# Nanobody design against an anti-sigma factor antagonist

The target, an anti-sigma factor antagonist from Pseudomonadota: MSIIATTKNGVFIAMPDGRLDTNTSPEAEQLIMAAIENGENKIVIDFSKTDYISSSGLRVILKTAKVLKPKNGKAALCNTNKQIHEVLEISGFLGVLKSFDSLDEAMTFVNS

The starting nanobody: EVQLVESGGGLVQAGGSLRLSCVASGINANLEAMAWYRQPPGNERDWVATILDDDTLYADSVKGRFTVSRDNAKNTLYLQMNSLEPEDTATYYCWDVMRRIWGQGTLVTVSS

Co-folded model of the target and the binder:
């Protein structure tokens, strides 16, 4: 089991559990892309249970942002640990997607 | 141990073009997640571009003028810089995102 998803207050929330890496990223990508194809345009990726991200995981985040942009959708990240946040910051991802300290803040952003 | 060596810098007139290279060497070197940074004289390092496999992301200041690419057979990352401006003058560094390794830098000077 590598990812939990739910919809709350019109927001699709994907929560990777443990690692977002080469082995788990295909499931995460498929889940998020299917949600977008089914009409979800407010996406939060919640890292509260995620302790590691690889380049494959970064690709999932990037693809989510790119697919939502022409659909005028919004995506946000939340609850990253220190290592994950640093990787996102240094890689330029925080210029494309906003990251919040809590799920509630991320949900407020994508509903705004 | 992985090492990154940049090359291709030099003096170029405004409006000109230049291609930088970053060769990765060492056991298990790969270019899955790479970035370009630049450090203008007397300033901090600024993010320029990131590449994750075939997906790319650019800073607004270089979008449409710079292109990042990769040749995996040669373990080489490229930065094609077109329509150069004096403000692009900087030492350019490649960065291995997941290994957190900097190259040594290559100087680009754009004269007016």
């Amino acid at each position: 089991m590598s990812i939990i998803a739910t919809t709350k207050n019109g927001v699709f929330i994907a929560m990777p559990d443990g690692r977002l890496d080469t082995n788990t990223s295909p499931e995460a990508e498929q889940l998020i892309m299917a949600a977008i194809e089914n009409g979800e345009n407010k996406i939060v990726i919640d890292f509260s249970k995620t302790d590691y991200i690889s380049s494959s995981g970064l690709r999932v985040i990037l693809k989510t942002a790119k697919v939502l942009k022409p659909k005028n959708g919004k995506a946000a990240l939340c609850n990253t640990n220190k290592q994950i946040h640093e990787v996102l910051e240094i890689s330029g991802f925080l210029g494309v997607l906003k990251s919040f300290d809590s799920l509630d803040e991320a949900m407020t952003f994508v509903n705004s | 141990e992985v090492q990154l060596v940049e090359s291709g810098g030099g003096l170029v007139q405004a409006g000109g073009s230049l291609r930088l290279s970053c060769v990765a060497s060492g056991i298990n070197a790969n270019l899955e997640a790479m970035a370009w940074y630049r450090q203008p004289p007397g300033n901090e390092r600024d993010w320029v571009a990131t590449i994750l496999d075939d997906d790319t992301l650019y800073a607004d200041s270089v979008k449409g003028r710079f292109t990042v690419s990769r040749d995996n057979a040669k373990n080489t990352l490229y930065l094609q810089m077109n329509s150069l401006e004096p403000e692009d003058t900087a030492t350019y560094y490649c960065w291995d995102v997941m290994r957190r390794i900097w190259g040594q830098g290559t100087l680009v000077t754009v004269s007016s």

The site is mostly helical. It combines greasy target side chains (Leu58, Leu62, Val87, Ile90, Phe93, Val96) with polar Ser55 and Ser91, basic Arg59 and Lys66, and acidic Glu86. The nanobody meets it with all three CDR loops and part of its framework.

Residues are numbered sequentially along each chain, not by an antibody scheme. Each candidate mutates the running best binder and is compared with it. All structures and binding effects here are computed, so treat them as plausible estimates rather than measurements.

1. Methionine in place of Leu57 (CDR2), with isoleucine in place of Val97 (CDR3), increases predicted affinity. Leu57 touched target Val96, whereas the longer, flexible methionine also reaches Leu62, Gly92 and Phe93. Ile97 settles against target Ser91, which valine only grazed. Together they seem to outweigh the loss of binder Glu32's hydrogen bond to target Ser55 and binder Asp55's salt bridge to target Arg59. Both mutations carry forward.

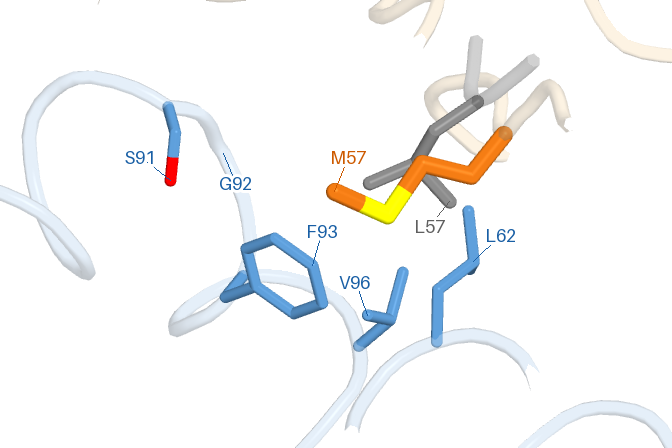
Methionine in place of Leu57 near target Leu62, Gly92, Phe93 and Val96, with the old side chain gray, the new one orange and target residues blue. The close-ups each come from a single predicted structure, whose polar contacts are dashed; some don't hold up in repeat predictions, and the text doesn't count them.

2. With serine in place of Thr50 (CDR2), predicted affinity decreases. The hydrogen bond to target Ser91's backbone survives, but binder Met57 leaves target Gly92 and Val96, and binder Asp53 loses its salt bridge to target Arg59. Threonine's methyl group may help brace the loop. Thr50 stays.

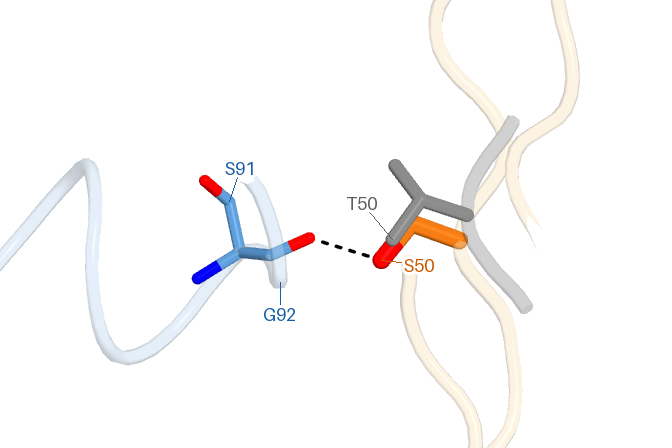
Serine in place of Thr50, beside target Ser91 and Gly92.

3. Valine in place of Thr50 and methionine in place of Ile97 decrease predicted affinity sharply. No reliable binding arrangement emerges. Valine lacks the hydroxyl that bonded to target Ser91, and methionine reshapes another contact with that residue, so either could be responsible.

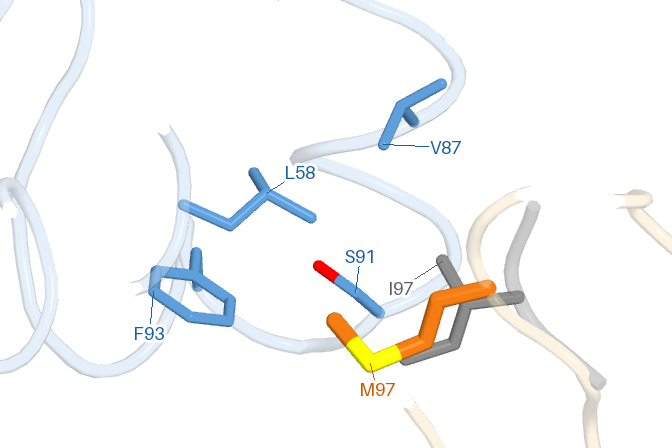
Methionine in place of Ile97, with target Leu58, Val87, Ser91 and Phe93.

4. Glutamate in place of Met57 comes with phenylalanine in place of Tyr58 (CDR2), and predicted affinity decreases greatly. Glu57 retains target Leu62 and Val96 but loses Gly92 and Phe93. Phe58 gives up tyrosine's faint touch on target Val96. Putting charge on a greasy patch is the likelier cost.

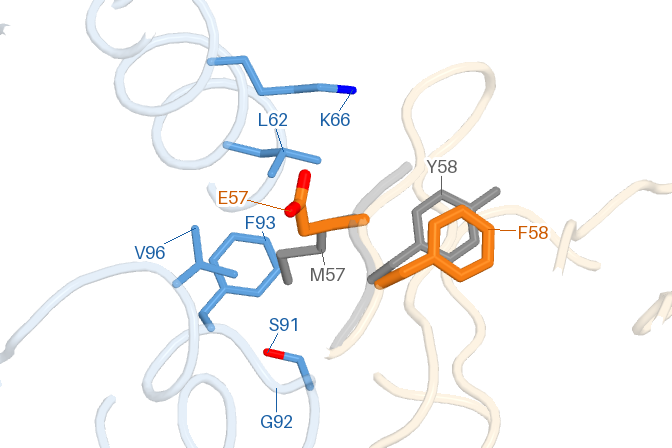
Glutamate in place of Met57 and phenylalanine in place of Tyr58, near target Leu62, Phe93 and Val96.

5. Tryptophan in place of Thr56 (CDR2) leaves predicted affinity essentially unchanged. This position bonds to target Lys66 through its backbone, which may explain why a bulky ring is tolerated. Binder Asp55 gains a salt bridge to the same lysine without evident benefit. The running best stands.

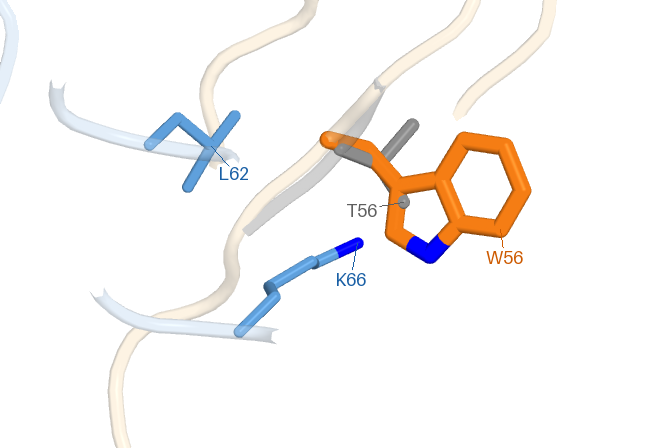
Tryptophan in place of Thr56, with target Leu62 and Lys66.

6. Given leucine in place of Met57 and arginine in place of Met98 (CDR3), predicted affinity decreases. Leucine misses target Gly92 and Phe93, while arginine drops methionine's contact with target Ser54 and finds no lasting partner. Binder Arg100 also loses its salt bridge to target Glu86. Both methionines are retained.

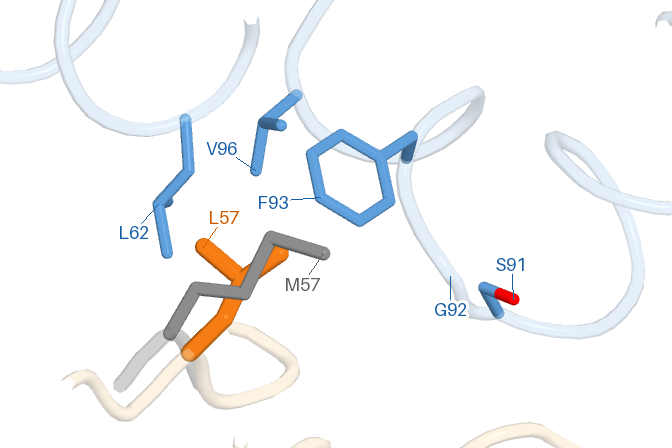
Leucine in place of Met57, near target Leu62, Gly92, Phe93 and Val96.

7. Threonine in place of Ile97 decreases predicted affinity. It hydrogen-bonds to target Ser91, and polar contacts appear elsewhere, but binder Met57 slips off target Gly92. Nonpolar bulk seems more useful at position 97 than a hydrogen bond, which must compete with water.

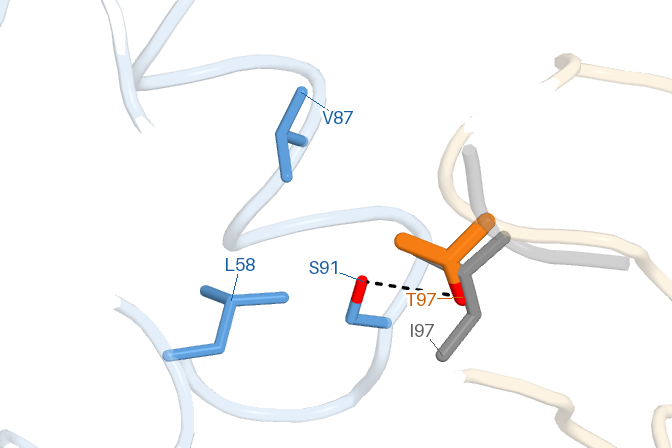
Threonine in place of Ile97, with target Leu58, Val87 and Ser91.

8. Tyrosine in place of Ala33 (CDR1), with alanine in place of Arg100 (CDR3), brings a large decrease in predicted affinity. Ala33 only brushed target Ser55, while Arg100 paired with target Glu86. The new complex is too uncertain to separate the effects of the added ring and the removed charge.

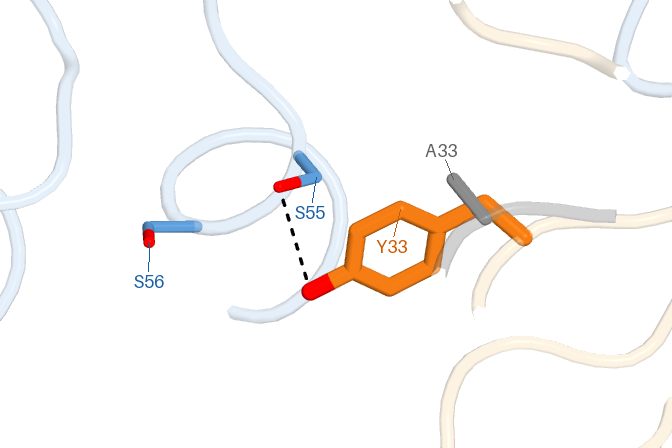
Tyrosine in place of Ala33, near target Ser55 and Ser56.

9. With glutamate in place of Asp55 (CDR2) and lysine in place of Arg100, predicted affinity holds about level. The longer acid keeps aspartate's contact with target Leu62 and forms salt bridges to Arg59 and Lys66, but Lys100 lets go of target Glu86. Gain and loss may cancel. Neither mutation is kept.

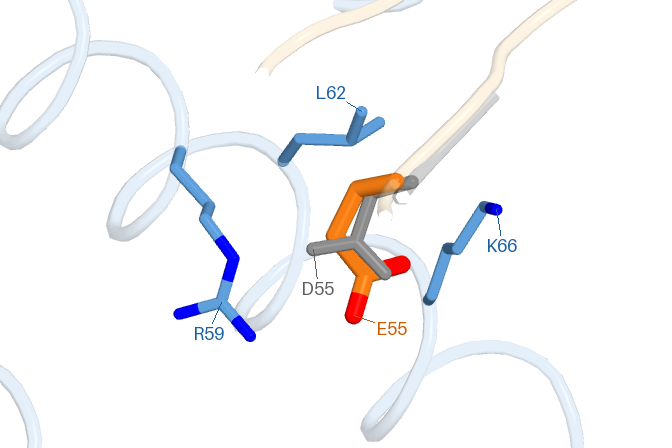
Glutamate in place of Asp55, among target Arg59, Leu62 and Lys66.

10. Asparagine in place of Asp55 decreases predicted affinity. It still rests against target Leu62, although binder Met57 loses target Gly92 and Val96. Asp55 has no salt bridge in the running best, but its charge may still suit the basic surroundings.

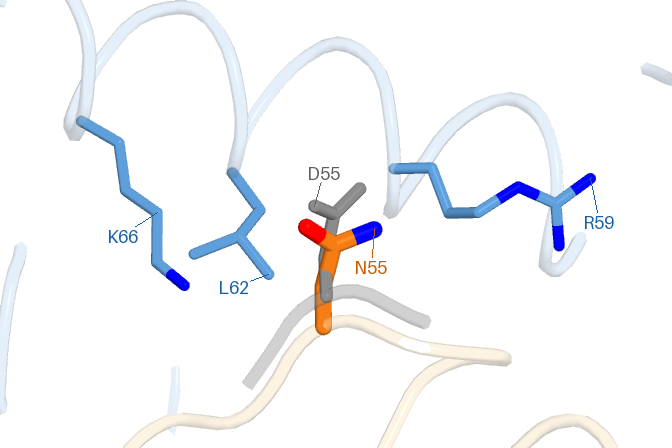
Asparagine in place of Asp55, among target Arg59, Leu62 and Lys66.

11. Under glutamate in place of Leu52 (CDR2) and leucine in place of Ile97, predicted affinity decreases steeply. The nanobody cannot be placed with confidence. Leu52 lay against target Leu58, Arg59, Leu62 and Phe93, where burying a carboxylate is probably costly, though altered branching at position 97 may contribute.

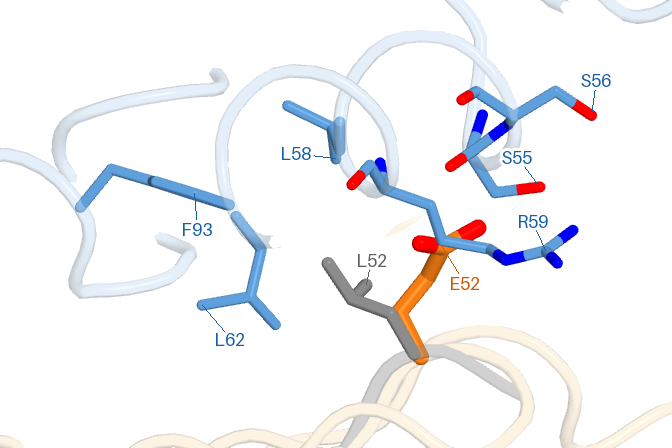
Glutamate in place of Leu52, overlaid on the earlier pose near target Leu58, Arg59, Leu62 and Phe93.

12. Lysine in place of Leu52 and proline in place of Asp53 (CDR2) decrease predicted affinity severely. Again the binding geometry is unresolved. Lysine would bring charge to the greasy patch beside target Arg59, while proline removes the acid paired with that arginine and constrains the loop. Either could be damaging.

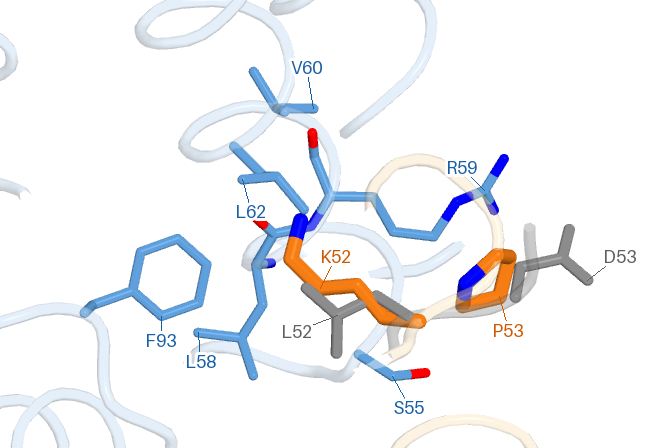
Lysine in place of Leu52 and proline in place of Asp53, overlaid on the earlier pose near target Leu58, Arg59 and Phe93.

13. With serine in place of Thr56, predicted affinity increases. The backbone bond to target Lys66 persists, binder Asp55 pairs with that lysine, and binder Glu32 regains target Ser55. Those same gains appeared in candidate 7, so contacts alone do not explain the improvement. Ser56 joins the running best.

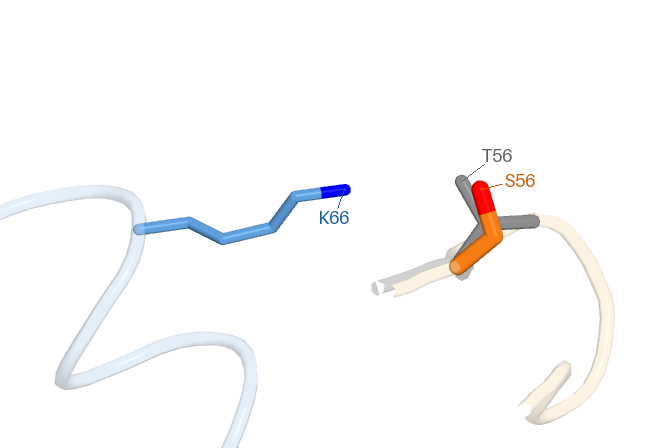
Serine in place of Thr56, beside target Lys66.

14. Arginine in place of Asp55 decreases predicted affinity. Contact with target Leu62 remains, but the salt bridge to Lys66 disappears and the arginine lies against the target's Lys63. Repulsion between positive charges is a likely cause. Asp55 stays.

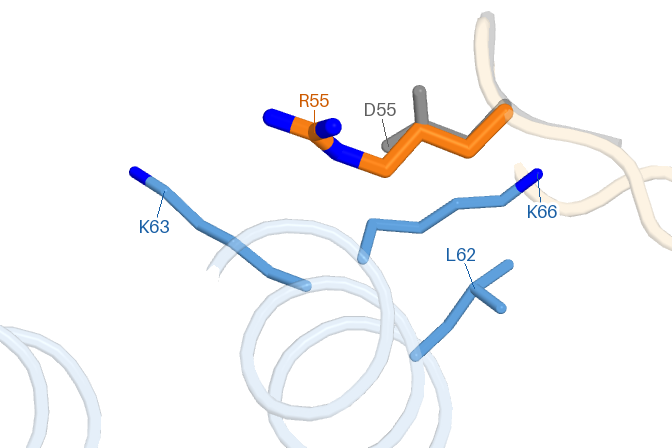
Arginine in place of Asp55, with target Leu62, Lys63 and Lys66.

15. Proline in place of Thr50, with isoleucine in place of Leu52, yields a large decrease in predicted affinity. Proline loses the hydrogen bond to target Ser91, isoleucine trades target Leu62 for Ser55, and binder Met57 leaves target Gly92 and Phe93. CDR2 appears to shift, and new polar contacts from the framework region do not compensate.

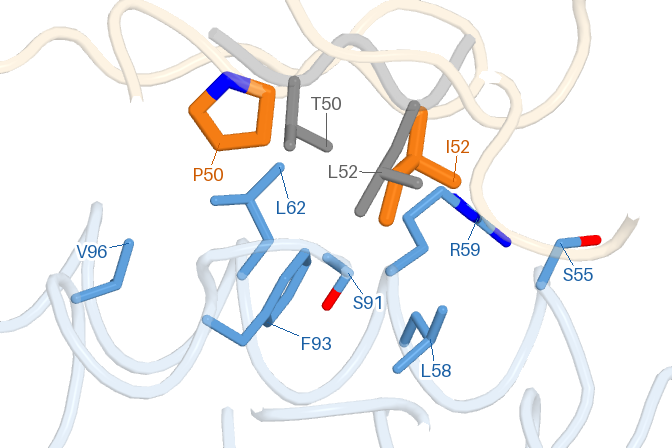
Proline in place of Thr50 and isoleucine in place of Leu52, near target Leu58, Ser91 and Phe93.

16. Phenylalanine in place of Ala33 and tryptophan in place of Met98 increase predicted affinity greatly. Phe33 reaches target Leu58, Ser91 and Phe93, which alanine did not. Met98 touched target Ser54 and Ser55, whereas tryptophan lies against Ser54, Leu58 and Val87 and hydrogen-bonds to Ser55. The rings plausibly fill vacant nonpolar space, though their shares cannot be separated. Both carry forward.

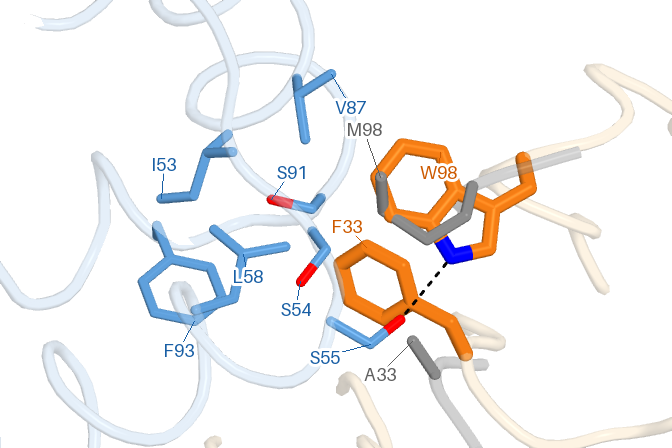
Phenylalanine in place of Ala33 and tryptophan in place of Met98, with target Ser55, Leu58, Val87 and Phe93.

17. Tryptophan in place of Asp55 accompanies phenylalanine in place of Met57, and predicted affinity decreases. Trp55 spreads over target Leu62, Lys63 and Lys66 but cannot form a salt bridge. Phe57 keeps methionine's partners, while binder Trp47 loses target Val96. The missing charge or crowding could explain the drop.

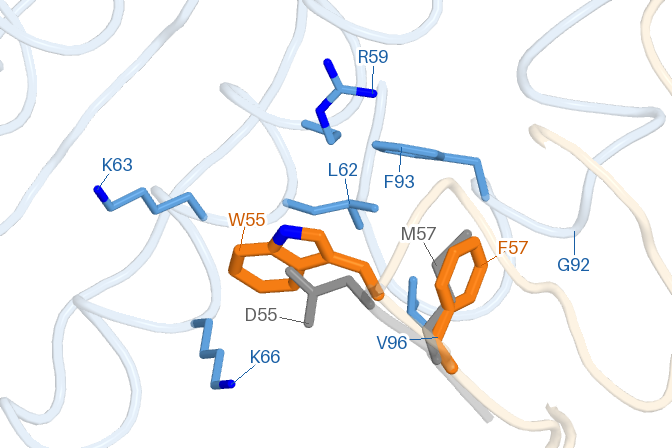
Tryptophan in place of Asp55 and phenylalanine in place of Met57, near target Leu62, Lys66 and Val96.

18. With arginine in place of Phe33 and glycine in place of Asp53, predicted affinity decreases sharply. Arg33 touches target Ser55 instead of Leu58, Ser91 and Phe93. Glycine abandons target Arg59, and binder Trp98 loses its hydrogen bond. Binder Asp55 picks up Arg59, apparently too little to offset these losses.

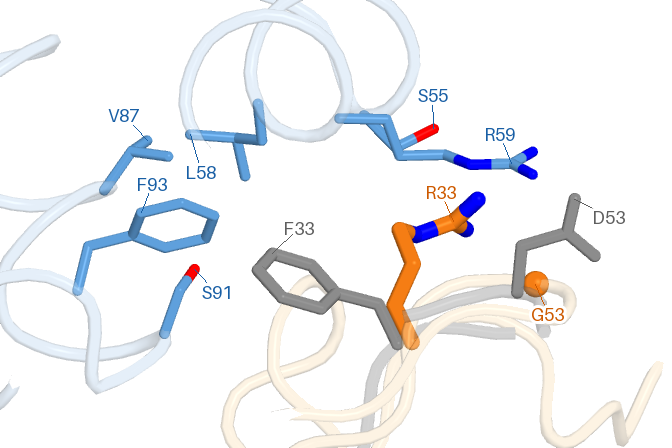
Arginine in place of Phe33 and glycine in place of Asp53, with target Ser55, Leu58, Arg59 and Phe93.

The best design overall is candidate 16, which carries Phe33, Ser56, Met57, Ile97 and Trp98. Its interface is confidently modelled, and its predicted affinity is far above the starting nanobody's.

Its sequence: EVQLVESGGGLVQAGGSLRLSCVASGINANLEFMAWYRQPPGNERDWVATILDDDSMYADSVKGRFTVSRDNAKNTLYLQMNSLEPEDTATYYCWDIWRRIWGQGTLVTVSS

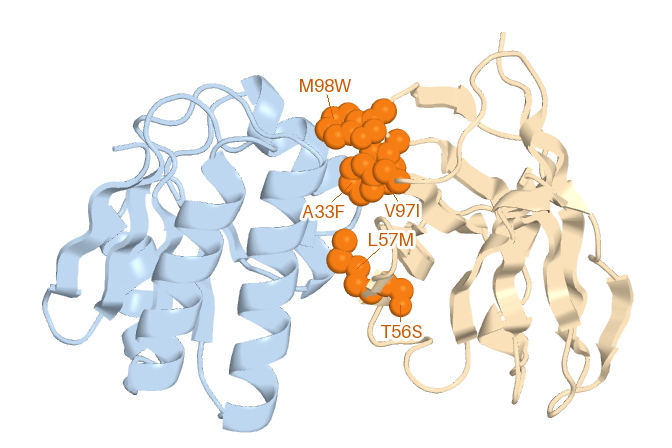
The final complex, with the target pale blue, the binder pale orange and side chains that differ from the start as orange spheres.

The predictions favor a nonpolar centre, with binder Phe33, Leu52, Met57, Ile97 and Trp98 covering the target surface around Leu58, Leu62, Val87, Ile90, Phe93 and Val96. Binder Thr50, Tyr37 and Trp95 hydrogen-bond to the target backbone at Ile90 and Ser91. At the rim, the predictions favor complementary charge: acids at binder positions 53 and 55 facing target Arg59 and Lys66, and Arg100 facing target Glu86. Serine does best among the residues tried at binder position 56.

They disfavor charge at binder positions 33, 52, 57 and 98, and proline at 50 or 53, although this evidence comes from paired mutations. Single mutations argue against removing or reversing the charge at 55, trimming Thr50 to serine, and exchanging Ile97 for polar threonine.